# A nanobody against a gammaproteobacterial GTP-binding protein

The target is a GTP-binding protein from Gammaproteobacteria.

Target sequence: MYGARHDLTEEFPEFARTIHTLKSSNTDFSRLLYEYDGTDKKIYGIEQMMQPVSDAYIGELKKRRLALKDRLFAILRNQH

Starting nanobody, numbered sequentially: EVQLVESGGGLVQAGGSLRLSCVASGIDISNDDLAWYRQPPGNERDWVATITTEKIYYADSVKGRFTVSRDNAKNTLYLQMNSLEPEDTATYYCWDFDHNIWGQGTLVTVSS

Here is the predicted structure of the unmutated complex.
Amino acid sequence: MYGARHDLTEEFPEFARTIHTLKSSNTDFSRLLYEYDGTDKKIYGIEQMMQPVSDAYIGELKKRRLALKDRLFAILRNQH
Amino acid sequence: EVQLVESGGGLVQAGGSLRLSCVASGIDISNDDLAWYRQPPGNERDWVATITTEKIYYADSVKGRFTVSRDNAKNTLYLQMNSLEPEDTATYYCWDFDHNIWGQGTLVTVSS
């Protein structure tokens, strides 16, 4: 499905409980998640509305979303 | 009330220049991704330029003629339009990608 939101709990369902806990207990995780959700929301709005933008701009947003997702996953993976 | 208000449109001869302003109120746009769009009469809204904190992007049709800037002290986005052509005739809108709001538009008419 193109233009769907990339909610972190949908990306990593096996970590849903951990994500919930870290949102309130880990400031760095919460900040990264806020940035991830904001970036994802921009991409979703552009694609859902078929809003014309430069390919370079939307490409940079998608790279940022991926980089943030990787950082968030590294934190999730380190929880025991 | 949160709004974006464009101004500076008008009638100009081909080859002329105009400077458009987009003033934000109710939000701080200093760190937002912002854009100019235009809607030619009877056509769909086209992308013109985007400014982020790191980069500025231009549509090919306006490169070298249009310049985007912002003045954070005035909470204002600008579009300097030079070497205007009749094909630049449109209503110009500002857009905020972070707050998902449009301005009301300002009409630019370029006569040959």

All structures and binding effects here are computed, and would need experiments to confirm them.

## CDR2 and the helix around target Y57

The first variant makes Y57->A in the binder's CDR2, where the tyrosine lies against target A56 and the target's own Y57. Predicted affinity falls sharply. The model finds no reliable binding geometry, suggesting that a methyl group cannot replace the ring's broad contact surface.

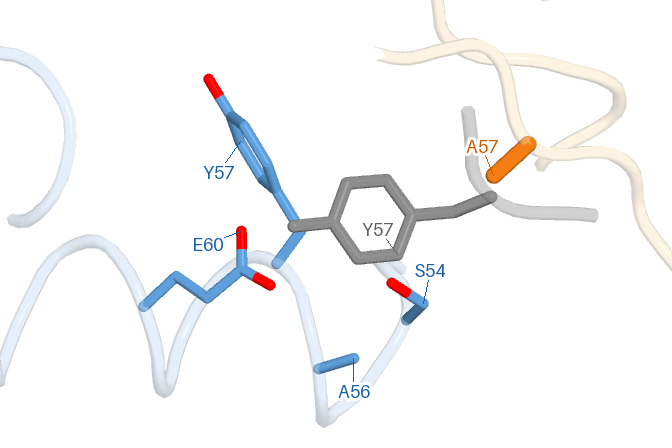
Binder Y57->A, with the old side chain gray, the new one orange, and target S54, A56, Y57 and E60 blue. Dashes in these pictures mark polar contacts in a single prediction; the text goes by what most predictions agree on, which may be fewer bonds.

Again from the starting design, T52->F replaces a small binder residue that touches target Y57. This variant is much less likely to bind, by the model. It cannot be placed with confidence, perhaps because the phenyl ring is too bulky here.

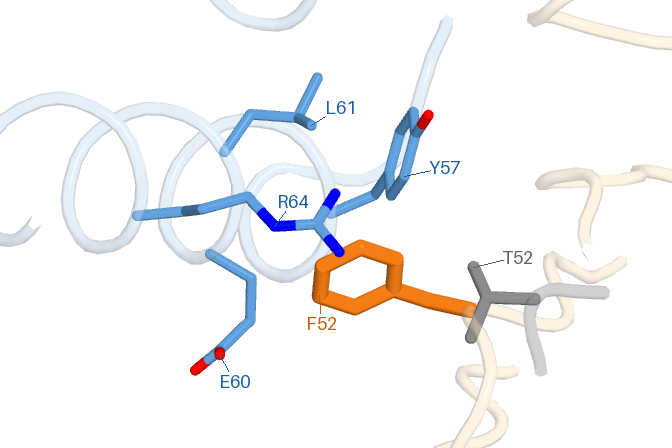
Binder T52->F near target Y57, E60, L61 and R64.

The next variant combines T50->V and Y57->F. Both original residues touch target Y57, and the binder's tyrosine also meets A56. Predicted binding is improved, and this becomes the working design. V50 and F57 keep those contacts, binder F57 and K55 reach target E60, and binder D33 gains a salt bridge to target R64. Valine may offer the target's ring a better nonpolar surface, but neither substitution can be credited alone.

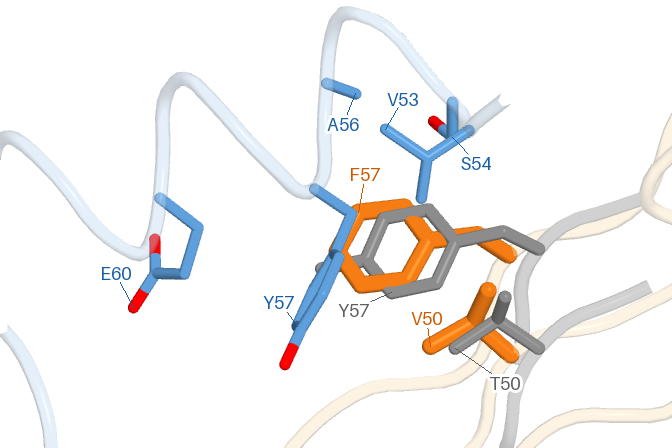
Binder T50->V and Y57->F with target V53, S54, A56, Y57 and E60.

## CDR3 beside target K41

N100->Q lengthens a CDR3 side chain that has no lasting contact with the target. Predicted affinity rises, and the substitution is kept. Q100 rests against target K41 and hydrogen-bonds to its backbone, although binder D33 loses its bridge to R64. The extra methylene probably brings the amide within reach.

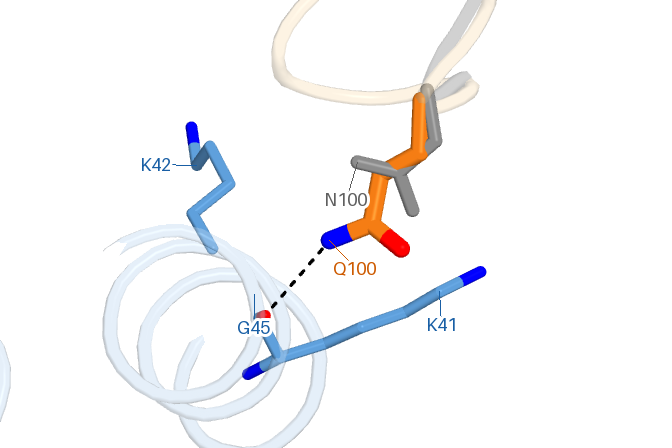
Binder N100->Q beside target K41, K42 and G45.

## Binder positions 57 and 100

F57->Y restores the hydroxyl to the binder ring lying on target A56 and Y57. The variant scores above the working design and replaces it, carrying V50 and Q100 forward. The tyrosine adds a contact with target S54, while binder K55 loses its packing against target E60. Reaching S54 may explain the gain.

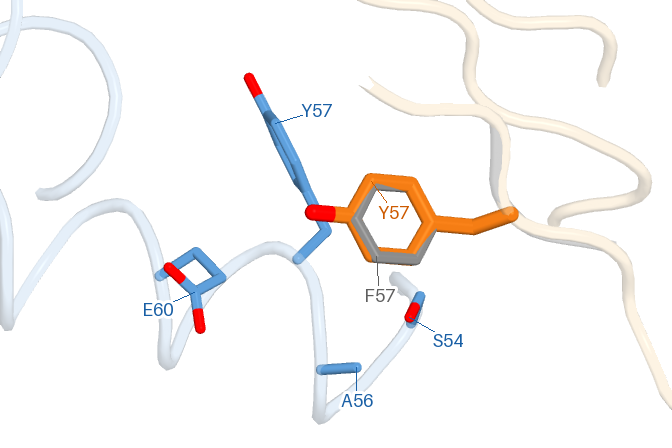
Binder F57->Y with target S54, A56, Y57 and E60.

Y57->F and Q100->I together alter the ring touching target S54, A56 and Y57 and the amide bonded to the K41 backbone. Predicted binding is greatly reduced. F57 keeps A56 and Y57 but misses S54, and I100 finds no stable partner. Both losses may contribute, since phenylalanine has less reach and isoleucine's side chain cannot hydrogen-bond.

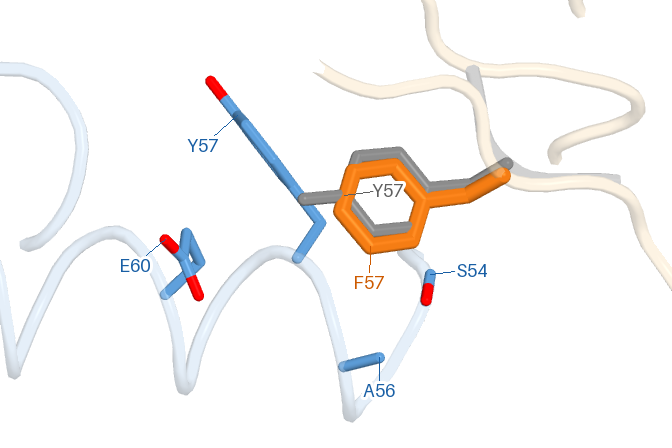
Binder Y57->F with target S54, A56, Y57 and E60.

Y57->H with Q100->K changes the same ring and the same partner of target K41. The pair is predicted to destabilize the complex. H57 touches target A56 and Y57, binder H57 and T52 hydrogen-bond to target E60, and binder D33 bridges to R64, but K100 only grazes target K41 and K42. The new polar contacts apparently do not repay the loss of S54 and the backbone bond.

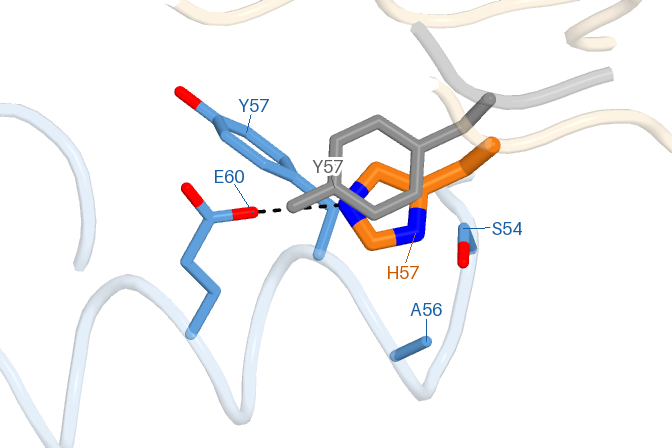
Binder Y57->H near target S54, A56, Y57 and E60.

## The surface around target K42, Q51 and Y57

F97->L changes a CDR3 ring nestled among target K42, I46, V53 and Y57. Predicted affinity falls steeply. Leucine misses V53, binder Y37 loses its hydrogen bond to target Q51 and its packing against P52, and Q100 loses its backbone bond. Binder D33 and W95 gain packing with target K42 and I46, respectively. These scattered changes suggest that the ring helps seat the whole nanobody.

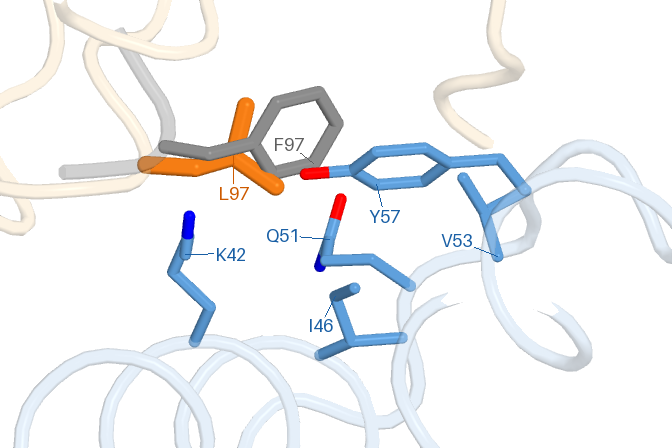
Binder F97->L among target K42, I46, Q51, V53 and Y57.

T52->F and W95->E replace the binder residues touching target Y57 and Q51, respectively. The variant scores far below the working design. No dependable arrangement emerges. T52->F was already damaging alone, so the effect of exchanging tryptophan for a charged group remains unknown.

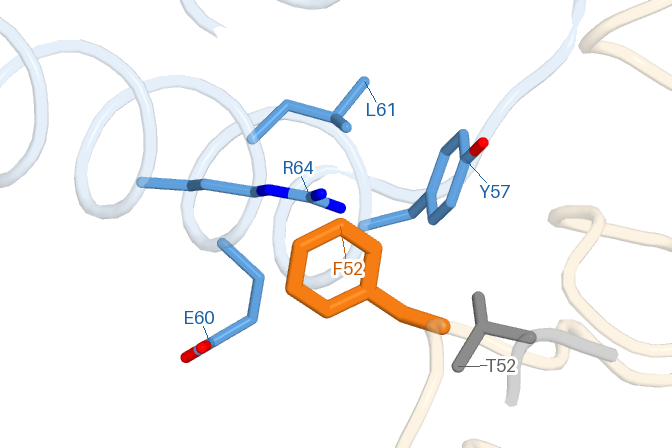
Binder T52->F beside target Y57, E60, L61 and R64.

D33->V is paired with Q100->S. In CDR1, D33 forms a salt bridge with target K42 and both touches and hydrogen-bonds to target Y57, while Q100 holds the K41 backbone. By the model, binding becomes far less likely, and the complex has no well-defined geometry. Valine cannot reproduce the carboxylate's polar interactions and serine may be too short, but their effects cannot be separated.

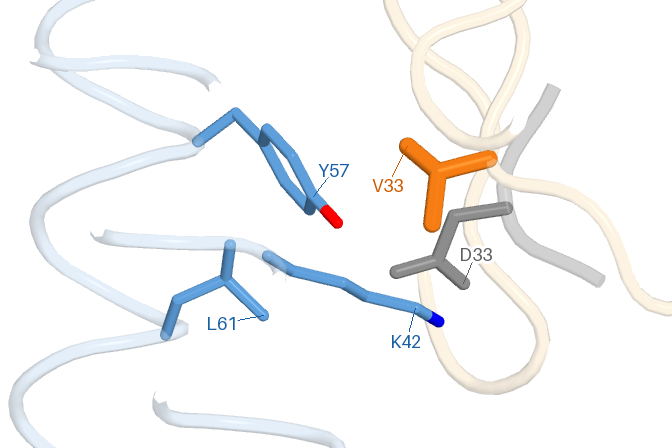
Binder D33->V with target K42, Y57 and L61.

D33->W and K55->N replace that same partner of target K42 and Y57, along with a lysine that only brushes target E60. The pair is predicted to destabilize the complex severely, and no trustworthy contacts can be assigned. Lost charge and added bulk at position 33 are plausible causes, though K55->N may contribute.

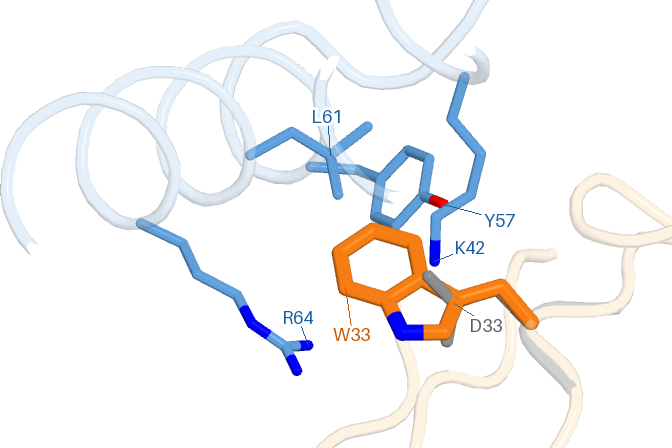
Binder D33->W, overlaid on the working design's pose, with target K42, Y57, L61 and R64.

## Binder positions 57 and 97

Y57->R puts a flexible cation in place of the ring on target S54, A56 and Y57. Predicted binding is strongly reduced. Arginine keeps A56 and forms a salt bridge with target E60, but leaves S54 and Y57. An ion pair seems a poor exchange for aromatic packing here.

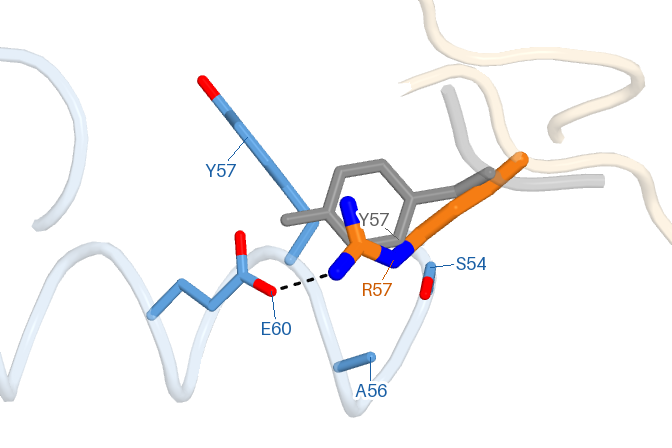
Binder Y57->R with target S54, A56, Y57 and E60.

Y57->A with F97->Y removes that CDR2 ring and adds a hydroxyl to the ring among target K42, I46, V53 and Y57. Predicted affinity falls. A57 scarcely reaches target S54, Y97 keeps the phenylalanine's partners, and binder W95 picks up target M49. The missing ring is the likelier cause, though the contacts do not explain why the drop is milder than for Y57->A in the starting design.

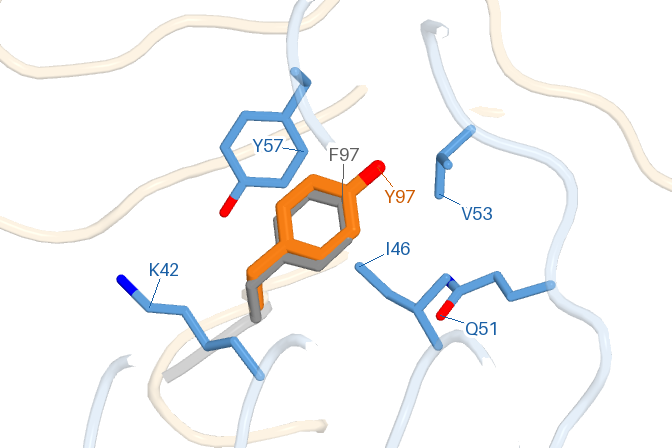
Binder F97->Y among target K42, I46, Q51, V53 and Y57.

Y57->K exchanges the ring covering target S54, A56 and Y57 for a slender, charged chain. The variant scores far below the working design. Lysine makes only glancing contact with S54, although binder W95 again meets target M49. As with arginine, lost ring packing probably accounts for the result.

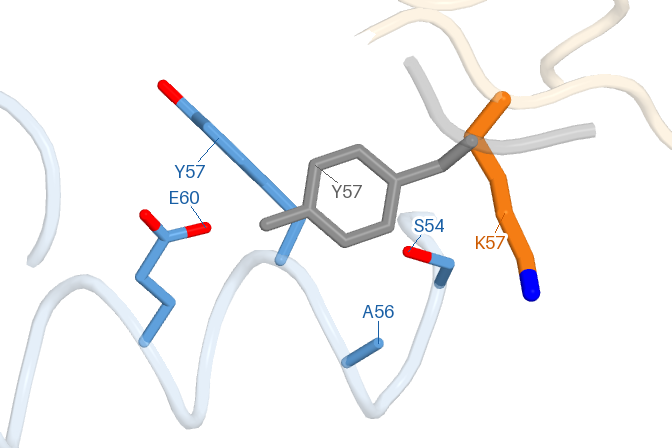
Binder Y57->K near target S54, A56, Y57 and E60.

F97->Q places an amide where the ring meets target K42, I46, V53 and Y57. Predicted binding is reduced. Like leucine, glutamine loses V53 and keeps the others, but it also hydrogen-bonds to target Q51, which may soften the penalty.

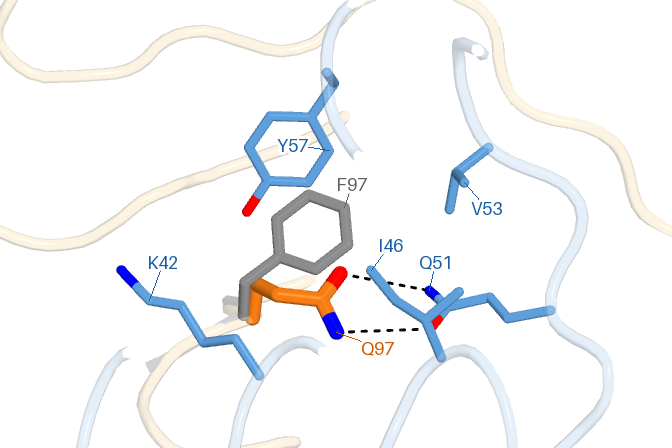
Binder F97->Q with target K42, I46, Q51, V53 and Y57.

F97->Y, now alone, adds a hydroxyl to the ring in that same cluster. Predicted binding is essentially unchanged, and the working design keeps F97. Tyrosine retains target K42, I46, V53 and Y57, though packing lapses between binder Y37 and target P52 and between binder Y57 and target S54. Either ring appears to fill the site adequately.

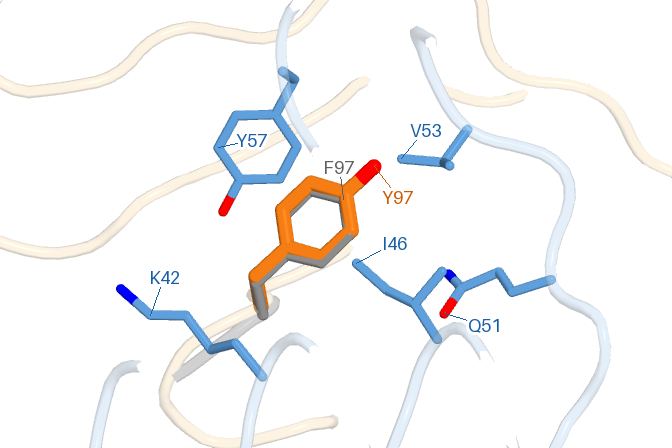
Binder F97->Y beside target K42, I46, Q51, V53 and Y57.

## CDR2 near target Y57 and E60

V50->T and K55->N change the valine against target Y57 and the lysine skimming target E60. Predicted affinity falls. T50 still touches Y57, and binder N55 and T52 hydrogen-bond to E60, but binder E54 now sits close to that negative charge. Binder Y57 loses target S54, and Q100 loses its backbone bond. Repulsion and lost contacts may outweigh the new bonds, with neither substitution clearly responsible.

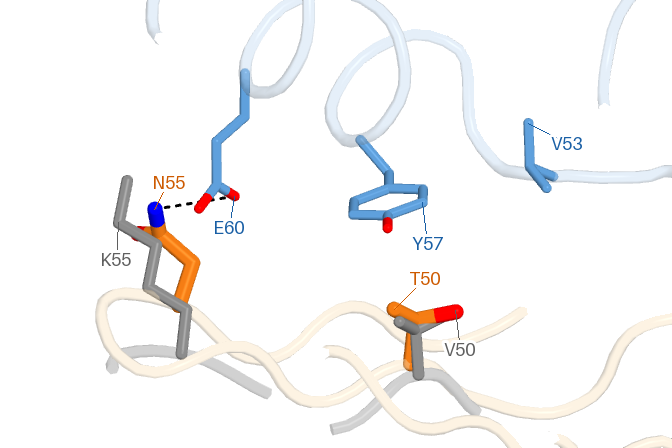
Binder V50->T and K55->N with target V53, Y57 and E60.

## The whole interface

The best design overall carries T50->V and N100->Q. Its predicted binding is greatly improved over the start, and its interface is modelled with confidence.

Final nanobody: EVQLVESGGGLVQAGGSLRLSCVASGIDISNDDLAWYRQPPGNERDWVAVITTEKIYYADSVKGRFTVSRDNAKNTLYLQMNSLEPEDTATYYCWDFDHQIWGQGTLVTVSS

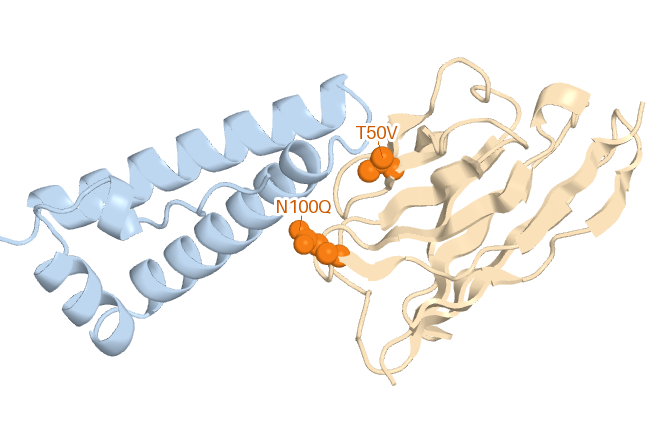
The final complex, with the target pale blue, the binder pale orange, and the substituted side chains V50 and Q100 as orange spheres.

The predictions favor aromatic rings at binder positions 57 and 97: tyrosine at 57 to span target S54, A56 and Y57, and phenylalanine or tyrosine at 97 to reach target K42, I46, V53 and Y57. They also favor glutamine at 100, long enough to bond to the target's K41 backbone, and compact residues against target Y57, with threonine at 52 and, less certainly, valine at 50.

Binder D33 and D98 supply negative charges for target K42, while binder Y37, W47 and W95 lay aromatic surfaces along the target's Q51 to S54 loop. None of these is varied alone, so the case for keeping them rests mainly on their modelled contacts.

The predictions disfavor bulk at 52, alanine or long cations at 57, leucine or glutamine at 97, and the combinations that remove D33 or Q100. Extra polar bonds to target E60 bring no predicted gain in variants that give up ring packing.